# Recognition of an Acetobacter DUF6362 protein by a helical minibinder

The surface covered on the target, a DUF6362 domain-containing protein from Acetobacter, combined helices rich in leucine and methionine with loops offering exposed backbone groups. Aspartate and arginine side chains lay among these nonpolar patches. A 91-residue minibinder met this surface mainly through its second helix. All structures and binding changes described here were predicted by computation, and none was observed experimentally.

Target sequence: MGTIGTPAEIMANKPMSGDEMAQNVEQRLFEAGITLACLPSHGLRPSSRVSSWRDTLMDLEDLLTLVAEEDLRPPVPSAAKISRMDEAMGWVQAISAADQRRVVLLWMMIHPITHRHRLSWEKIGKRIGRSDKTAKSLFRRGLASITKKKYA

Starting binder and first lead: DPLEELLDLRREAVAGIKAADAAGDDEGVYLFTRGFALLIFAFALPLLEPDPSSPRGRRRRRRRLRSISRISRSYRRAYRPAAANAARRAS

Co-folded model of the target and the binder:
């Protein structure tokens, strides 16, 4: 049975296509979202007693709330996972279009246990004042921007 | 510049996590990871800015910069000293 590589071995030696490069970036963003959600982040939120901060810090407060849920604590991520997440966050920073960057970050909000996206495309669209279809399009363009820079 | 300092502290925290992990210093890994968590959420603030040029956007940006400064100060006061202790134990 195959002294020459299995399908997995063949794929490991083959140059990646453009679609495979984008899929790799998307997988790394998803992995980074899980790592982000697993960070030991309790006590990081600004005080909620200061109501005047809510409108000004809504996106941050939502991000911290989505990640800092305290009912069940996942294991602290390994140094390797944190390093890979840090690299992926740098890719997101490098997206020049602000709306694409926002949508990518919002889509990266992932529940640390179920690994489901915390925000639907409809909810992301509502947050940015656009449709769910536009939110998906912005994500794909942000992903393409990262892919082009990473594999250039 | 609060954002420049935040980026420097983030790089420091990542380097600290890697060094503590290589030394088998589990307490150091945890402490640096807490510090990194503070810094990475503060790093995400500018990425979420909807329109920094509008009056609402400028107000949000100013508040976010104050939050970044507060977080950087918390990291320096709580996590950087712990990192120095962990490095001494690991050496």
């Amino acid at each position: 049975m195959g002294t020459i590589g299995t399908p997995a071995e063949i794929m490991a030696n083959k140059p990646m296509s453009g679609d495979e490069m984008a899929q790799n970036v998307e997988q790394r963003l998803f992995e980074a979202g899980i790592t982000l959600a697993c960070l030991p982040s309790h006590g990081l939120r600004p005080s909620s007693r200061v109501s005047s901060w809510r409108d000004t810090l809504m996106d941050l407060e939502d991000l911290l709330t989505l990640v800092a849920e305290e009912d069940l604590r996942p294991p602290v991520p390994s140094a390797a996972k944190i390093s890979r997440m840090d690299e992926a966050m740098g890719w997101v920073q490098a997206i020049s279009a602000a709306d694409q960057r926002r949508v990518v970050l919002l889509w990266m909000m992932i529940h640390p246990i179920t690994h489901r996206h915390r925000l639907s495309w409809e909810k992301i669209g509502k947050r940015i004042g656009r449709s769910d279809k536009t939110a998906k399009s912005l994500f794909r363009r942000g992903l393409a921007s990262i892919t082009k820079k990473k594999y250039a | 510049d609060p954002l420049e300092e935040l980026l420097d502290l983030r790089r420091e925290a990542v380097a600290g996590i890697k060094a503590a992990d290589a030394a088998g210093d589990d307490e150091g890994v945890y402490l640096f990871t807490r510090g990194f968590a503070l810094l990475i959420f503060a790093f995400a603030l500018p990425l979420l800015e909807p329109d920094p040029s509008s009056p609402r956007g400028r107000r949000r940006r100013r508040r976010r910069l104050r939050s970044i400064s507060r977080i950087s100060r918390s990291y320096r006061r709580a996590y950087r000293p712990a990192a120095a202790n962990a490095a001494r134990r690991a050496s």

## 1. Ile40Val + Leu48Ile

This pair of binder substitutions underperformed the starting design in silico. The shorter Val40 traded target Met89 for Leu39. Ile48 lost leucine's packing against target Leu105 and Leu106 and its backbone hydrogen bond to Arg102, suggesting that branching near the backbone fitted poorly there.

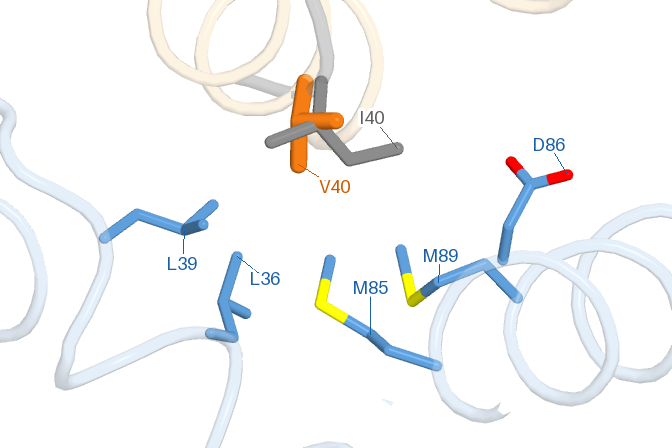
Ile40Val beside target Leu39, Met85 and Met89, with the old side chain gray, the new one orange and target residues blue. The close-ups each come from a single predicted structure, whose polar contacts are dashed; the text goes by what most predictions agree on, which may be fewer bonds.

## 2. Ala37Gly + Phe43Lys

Predicted affinity fell sharply with these substitutions, and no reliable bound arrangement emerged. Glycine removed the methyl group that had rested on target Leu39, while lysine put a charge where a ring had met target Met89 and Gln93. Either could have been responsible.

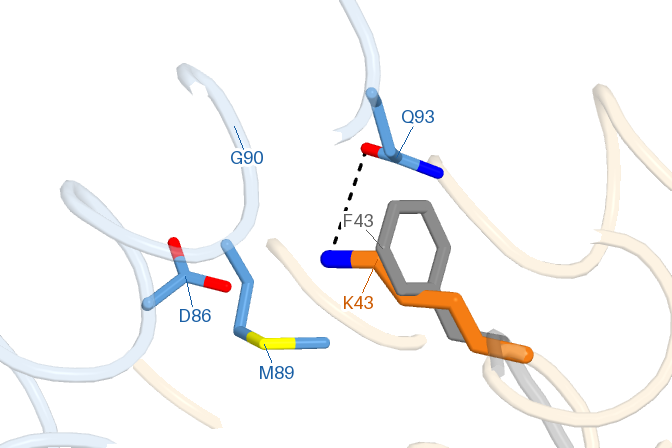
Phe43Lys near target Met89 and Gln93.

## 3. Phe43Leu + Leu47Ile

The calculation disfavored this candidate. Leu43 left target Met89 and only grazed Gln93, while Ile47 exchanged target Gln93 for Val92. Binder Leu48 also lost its backbone hydrogen bond to target Arg102. Preserving nonpolar character was apparently not enough when shape changed.

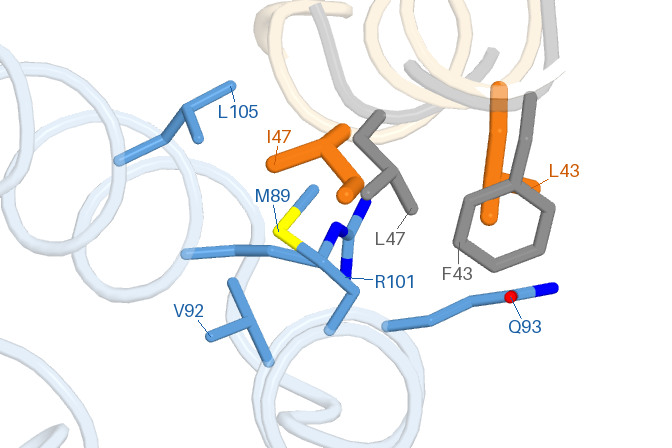
Phe43Leu and Leu47Ile among target Met89, Val92, Gln93 and Leu105.

## 4. Phe36Tyr + Ser74Arg

These substitutions were predicted to improve binding, and the candidate became the current lead. Tyr36 kept the ring's packing against target Leu39, Ile82, Met85 and Asp86, and added a hydrogen bond to that aspartate. In the third helix, Arg74 bonded to the backbone of target Gly43, where serine had made no lasting contact. Either bond may have helped.

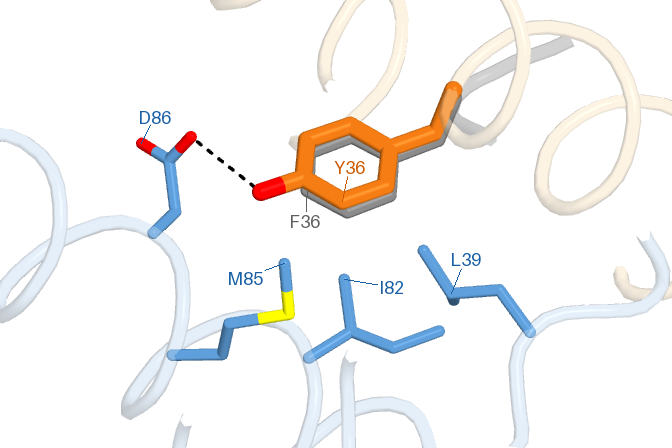
Phe36Tyr among target Leu39, Ile82, Met85 and Asp86.

## 5. Arg34Gln + Ala42Asn

This pair came out behind the current lead in the prediction. Binder Arg34 had hydrogen-bonded to the backbone of target Pro40 and His42, whereas the shorter, neutral glutamine merely brushed that loop. Asn42 found no steady partner to compensate.

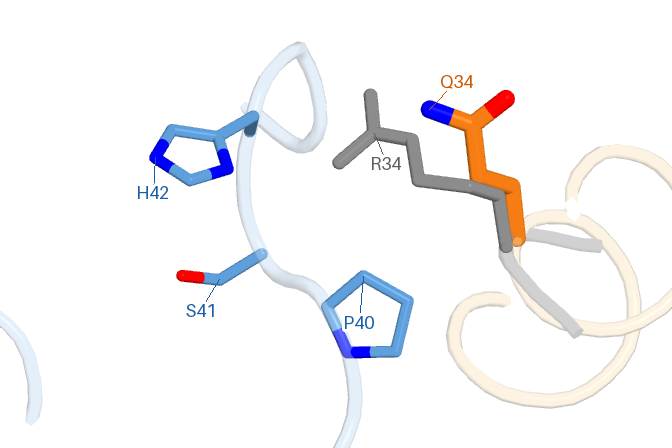
Arg34Gln beside target Pro40, Ser41 and His42.

## 6. Phe41Leu + Ala44Val

Predicted affinity rose, and both substitutions were carried forward. Leu41 gave up target Leu36, Ser41 and Val67, kept Leu44, Leu60 and Leu64, and gained Pro46. Val44 reached target Leu60, where alanine had hardly met the surface. Aliphatic side chains may have fitted this leucine cluster well enough to offset contacts lost elsewhere with target Met89 and Leu106.

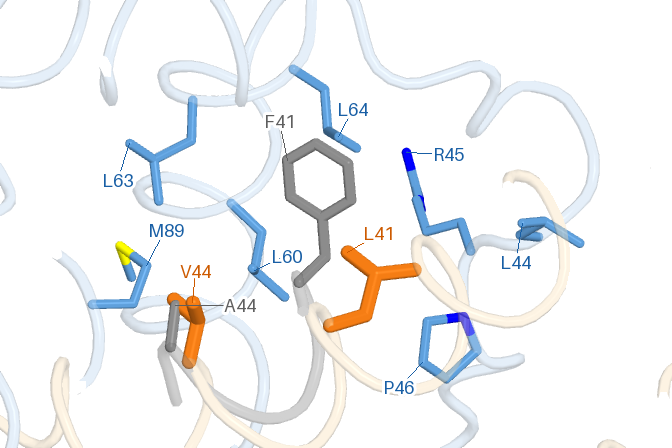
Phe41Leu and Ala44Val near target Leu44, Pro46, Leu60 and Leu64.

## 7. Arg34Leu + Tyr36Phe

The calculation strongly disfavored this combination. Leu34 still lay against target Pro40 but could not replace arginine's hydrogen bonds to Pro40 and His42. Phe36 likewise kept its packing but lost the bond to target Asp86. Together they pointed to the value of polar anchors.

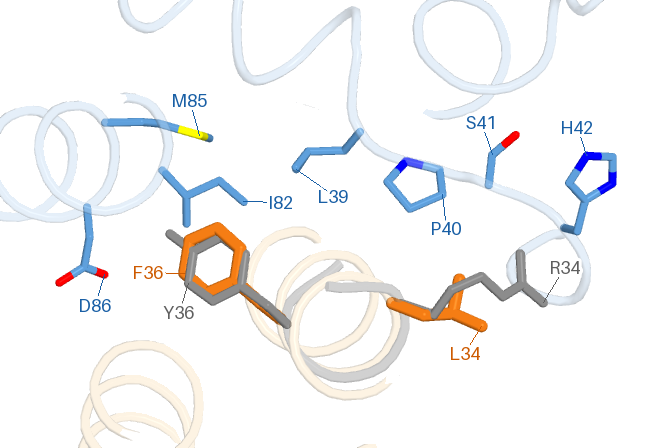
Arg34Leu and Tyr36Phe with target Pro40, His42, Ile82 and Asp86.

## 8. Leu38Lys + Leu47Ala

These changes were predicted to impair binding. Lys38 leaned on target Leu44, but the small Ala47 let go of target Gln93 and Arg101. The binder shifted, and its backbone bond to target Arg102 passed from Leu48 to Ala47, perhaps as the helix settled into the vacated space.

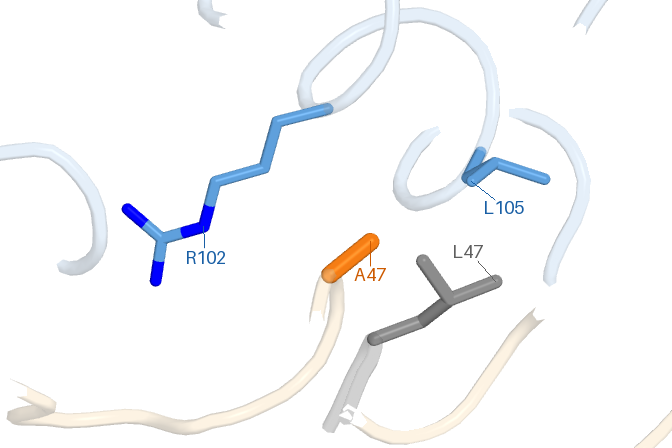
Leu47Ala near target Arg102 and Leu105, with the old binder laid onto the new pose.

## 9. Ala42Glu + Ser53Thr

This candidate outperformed the current lead in silico and replaced it. Where alanine had made no steady contact, Glu42 hydrogen-bonded to both the backbone and side chain of target Ser47, a natural pairing for a carboxylate. Binder Arg10 also gained a bond to target Gln93. Thr53, in a binder loop, had no lasting partner, making glutamate the likelier contributor, though it was not tested alone.

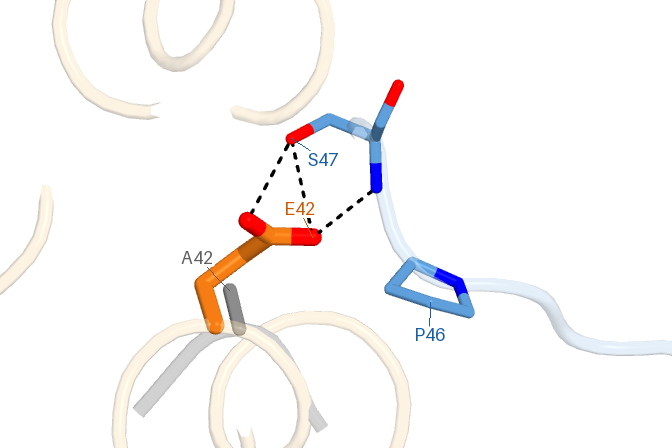
Ala42Glu beside target Pro46 and Ser47.

## 10. Leu47Val + Arg63Lys

Predicted affinity fell with this pair. Val47 touched target Arg102 in place of Gln93, Lys63 in the third helix lost arginine's contact with target Vall50, and the binder moved. Both substitutions preserved chemical class but shortened reach, which may have mattered.

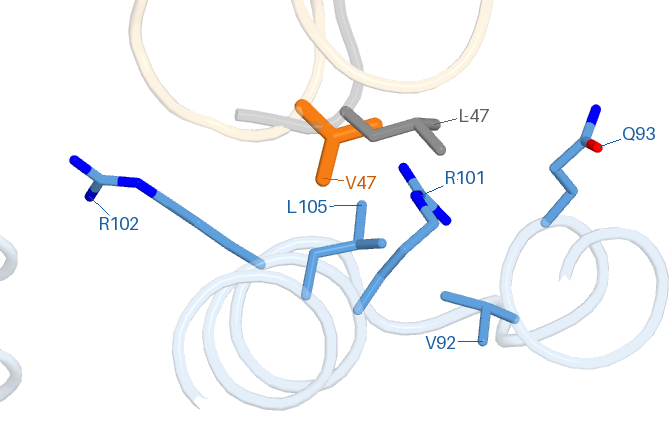
Leu47Val among target Gln93, Arg101, Arg102 and Leu105.

## 11. Ala37Lys + Glu49Lys

The two lysines came out far behind in the prediction. Lys37 formed hydrogen bonds to target Ser41 and the Leu39 backbone, but the binder shifted and its Arg34 lost the bond to target Pro40. The alanine site probably had little spare room. Lys49, in a loop, scarcely met the target, though it brought positive charge near target Arg102.

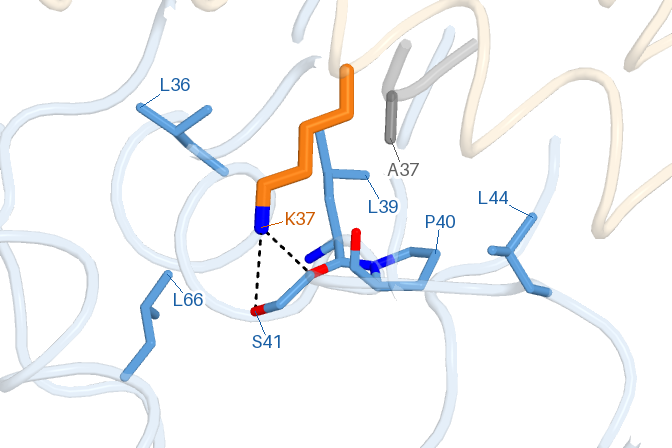
Ala37Lys beside target Leu39, Pro40 and Ser41.

## 12. Arg34Leu + Ile40Asp

This candidate was predicted to impair binding severely, and its placement on the target was uncertain. Leucine could not supply arginine's hydrogen bonds to the target loop, and Asp40 would have put a charge near nonpolar target Leu39 and Leu64. Both explanations remained inferences.

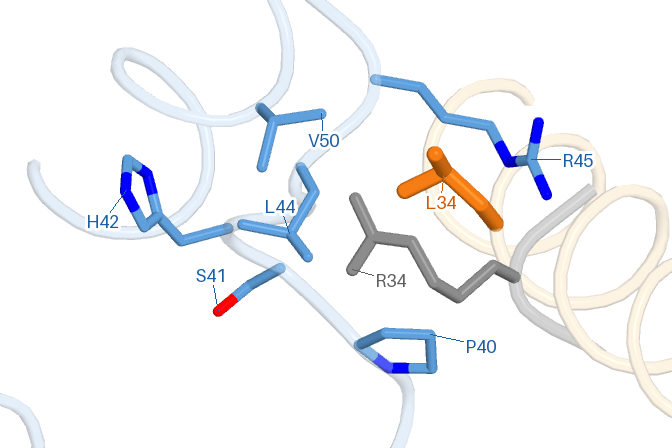
Arg34Leu near target Pro40, His42 and Leu44.

## 13. Ala37Arg + Val44Phe

These substitutions underperformed by a wide margin in silico. Arg37 formed a salt bridge with target Glu61, and Phe44 left target Leu60 for Met89 and Leu105. However, binder Arg34 again lost its bond to target Pro40, and both it and binder Leu41 parted from target Leu44. The added bulk seemingly disturbed existing anchors.

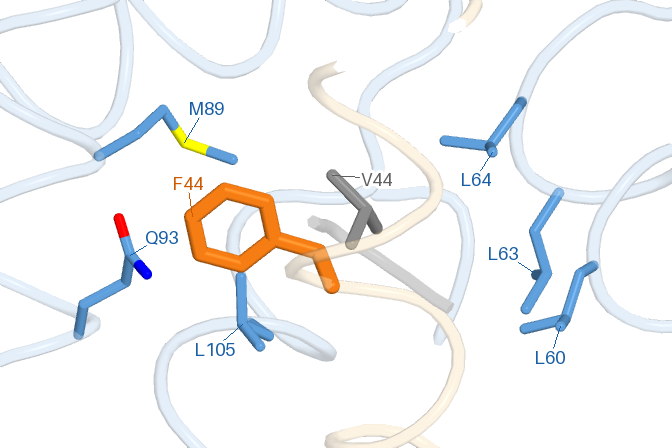
Val44Phe among target Leu60, Met89 and Leu105.

## 14. Tyr36Phe + Glu42Ala

Predicted affinity dropped with this double reversion. Phe36 packed as before but lacked the hydrogen bond to target Asp86, and Ala42 released target Ser47. The result supported these polar contacts jointly without separating their contributions.

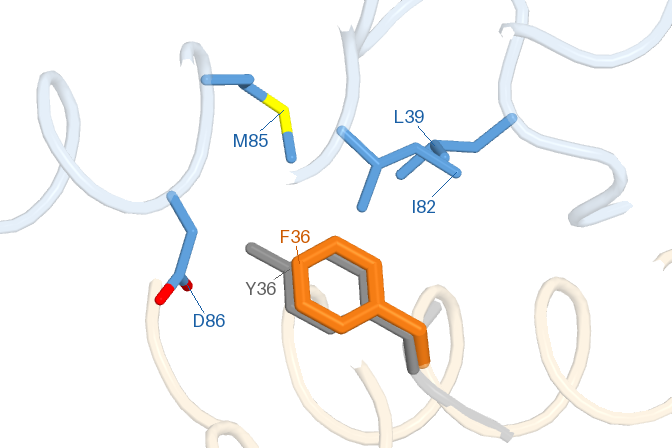
Tyr36Phe among target Leu39, Ile82, Met85 and Asp86.

## 15. Tyr30Met + Leu47Glu

This pair was disfavored by the calculation. Met30 preserved the contacts with target Pro40 and Val76. Glu47 gained a salt bridge to target Arg101 and a backbone bond to Arg102, but left Gln93. The cost of stripping water from a carboxylate beside target Leu105 may have outweighed those gains.

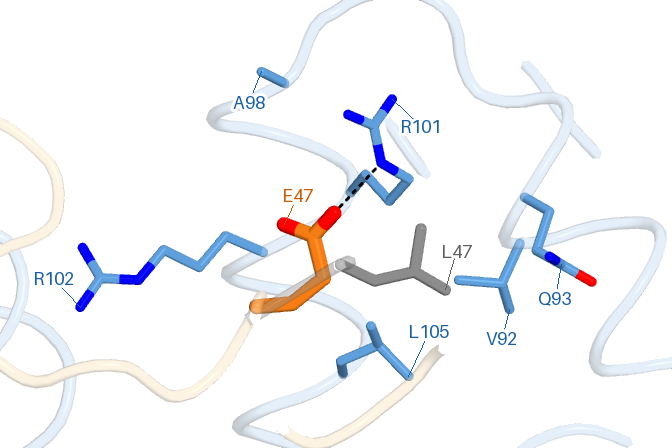
Leu47Glu near target Gln93, Arg101, Arg102 and Leu105.

## 16. Leu41Phe + Glu42Ala

Restoring these starting residues was predicted to impair binding. Phe41 retained target Pro46, Leu60 and Leu64 but lost Leu44, Arg45 and Leu66, while Ala42 again gave up target Ser47. Both plausibly loosened the hold on the same target loop.

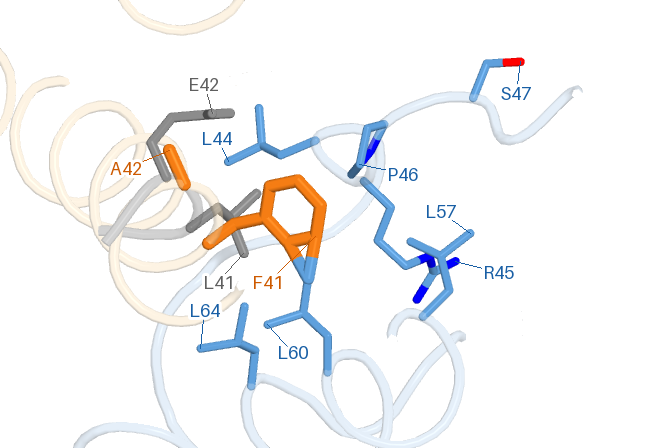
Leu41Phe and Glu42Ala with target Leu44, Pro46, Ser47 and Leu60.

## 17. Ile40Leu + Leu47Met

Predicted affinity was essentially unchanged, so the current lead stayed. Leu40 made only glancing contacts, as isoleucine had. Met47 kept target Gln93, Arg101 and Leu105 and added Val92, suggesting that a flexible nonpolar chain could stand in for leucine.

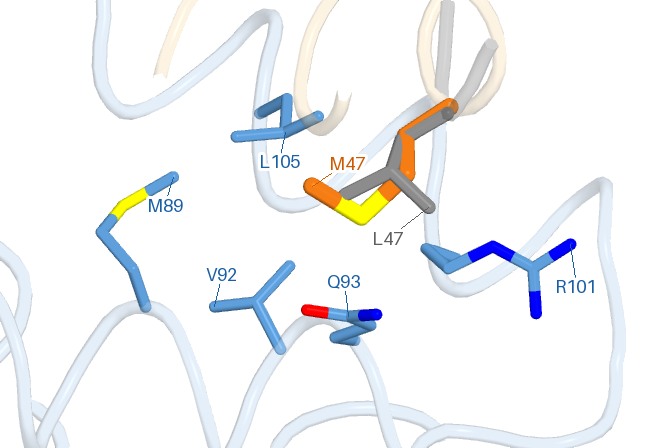
Leu47Met among target Val92, Gln93, Arg101 and Leu105.

## The resulting design and the target's preferences

Candidate 9 was the best overall and came out far ahead of the starting design in the prediction. It carried Phe36Tyr + Phe41Leu + Ala42Glu + Ala44Val + Ser53Thr + Ser74Arg, and its interface was modelled with confidence.

Final sequence: DPLEELLDLRREAVAGIKAADAAGDDEGVYLFTRGYALLILEFVLPLLEPDPTSPRGRRRRRRRLRSISRISRRYRRAYRPAAANAARRAS

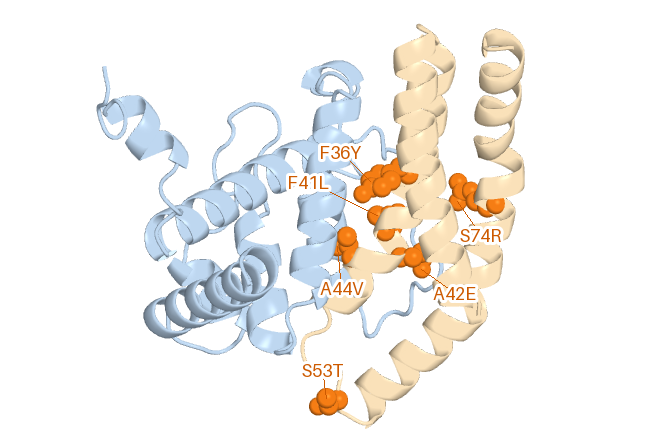
The final complex, with the target pale blue, the binder pale orange and side chains that differ from the start as orange spheres.

The predictions favored a second helix with an aliphatic face: binder Leu41 and Val44 against target Leu60, leucine or methionine at binder position 47 spanning target Gln93, Arg101 and Leu105, and binder Leu48 beside target Arg102. Around this face they favored hydrogen-bonding side chains, with binder Arg34 at target Pro40 and His42, Tyr36 at target Asp86, and Glu42 at target Ser47. The first helix added contacts from target Ala79 to Gln93 but was never varied.

Disfavored candidates carried glycine or long charged residues in place of binder Ala37, shorter neutral residues at 34, aspartate at 40, nonaromatic residues at 43, or small, beta-branched or acidic residues at 47. Because substitutions came in pairs, these assignments remained inferences. In the calculation, a new salt bridge did not make up for disturbing the packing and hydrogen bonds already in place.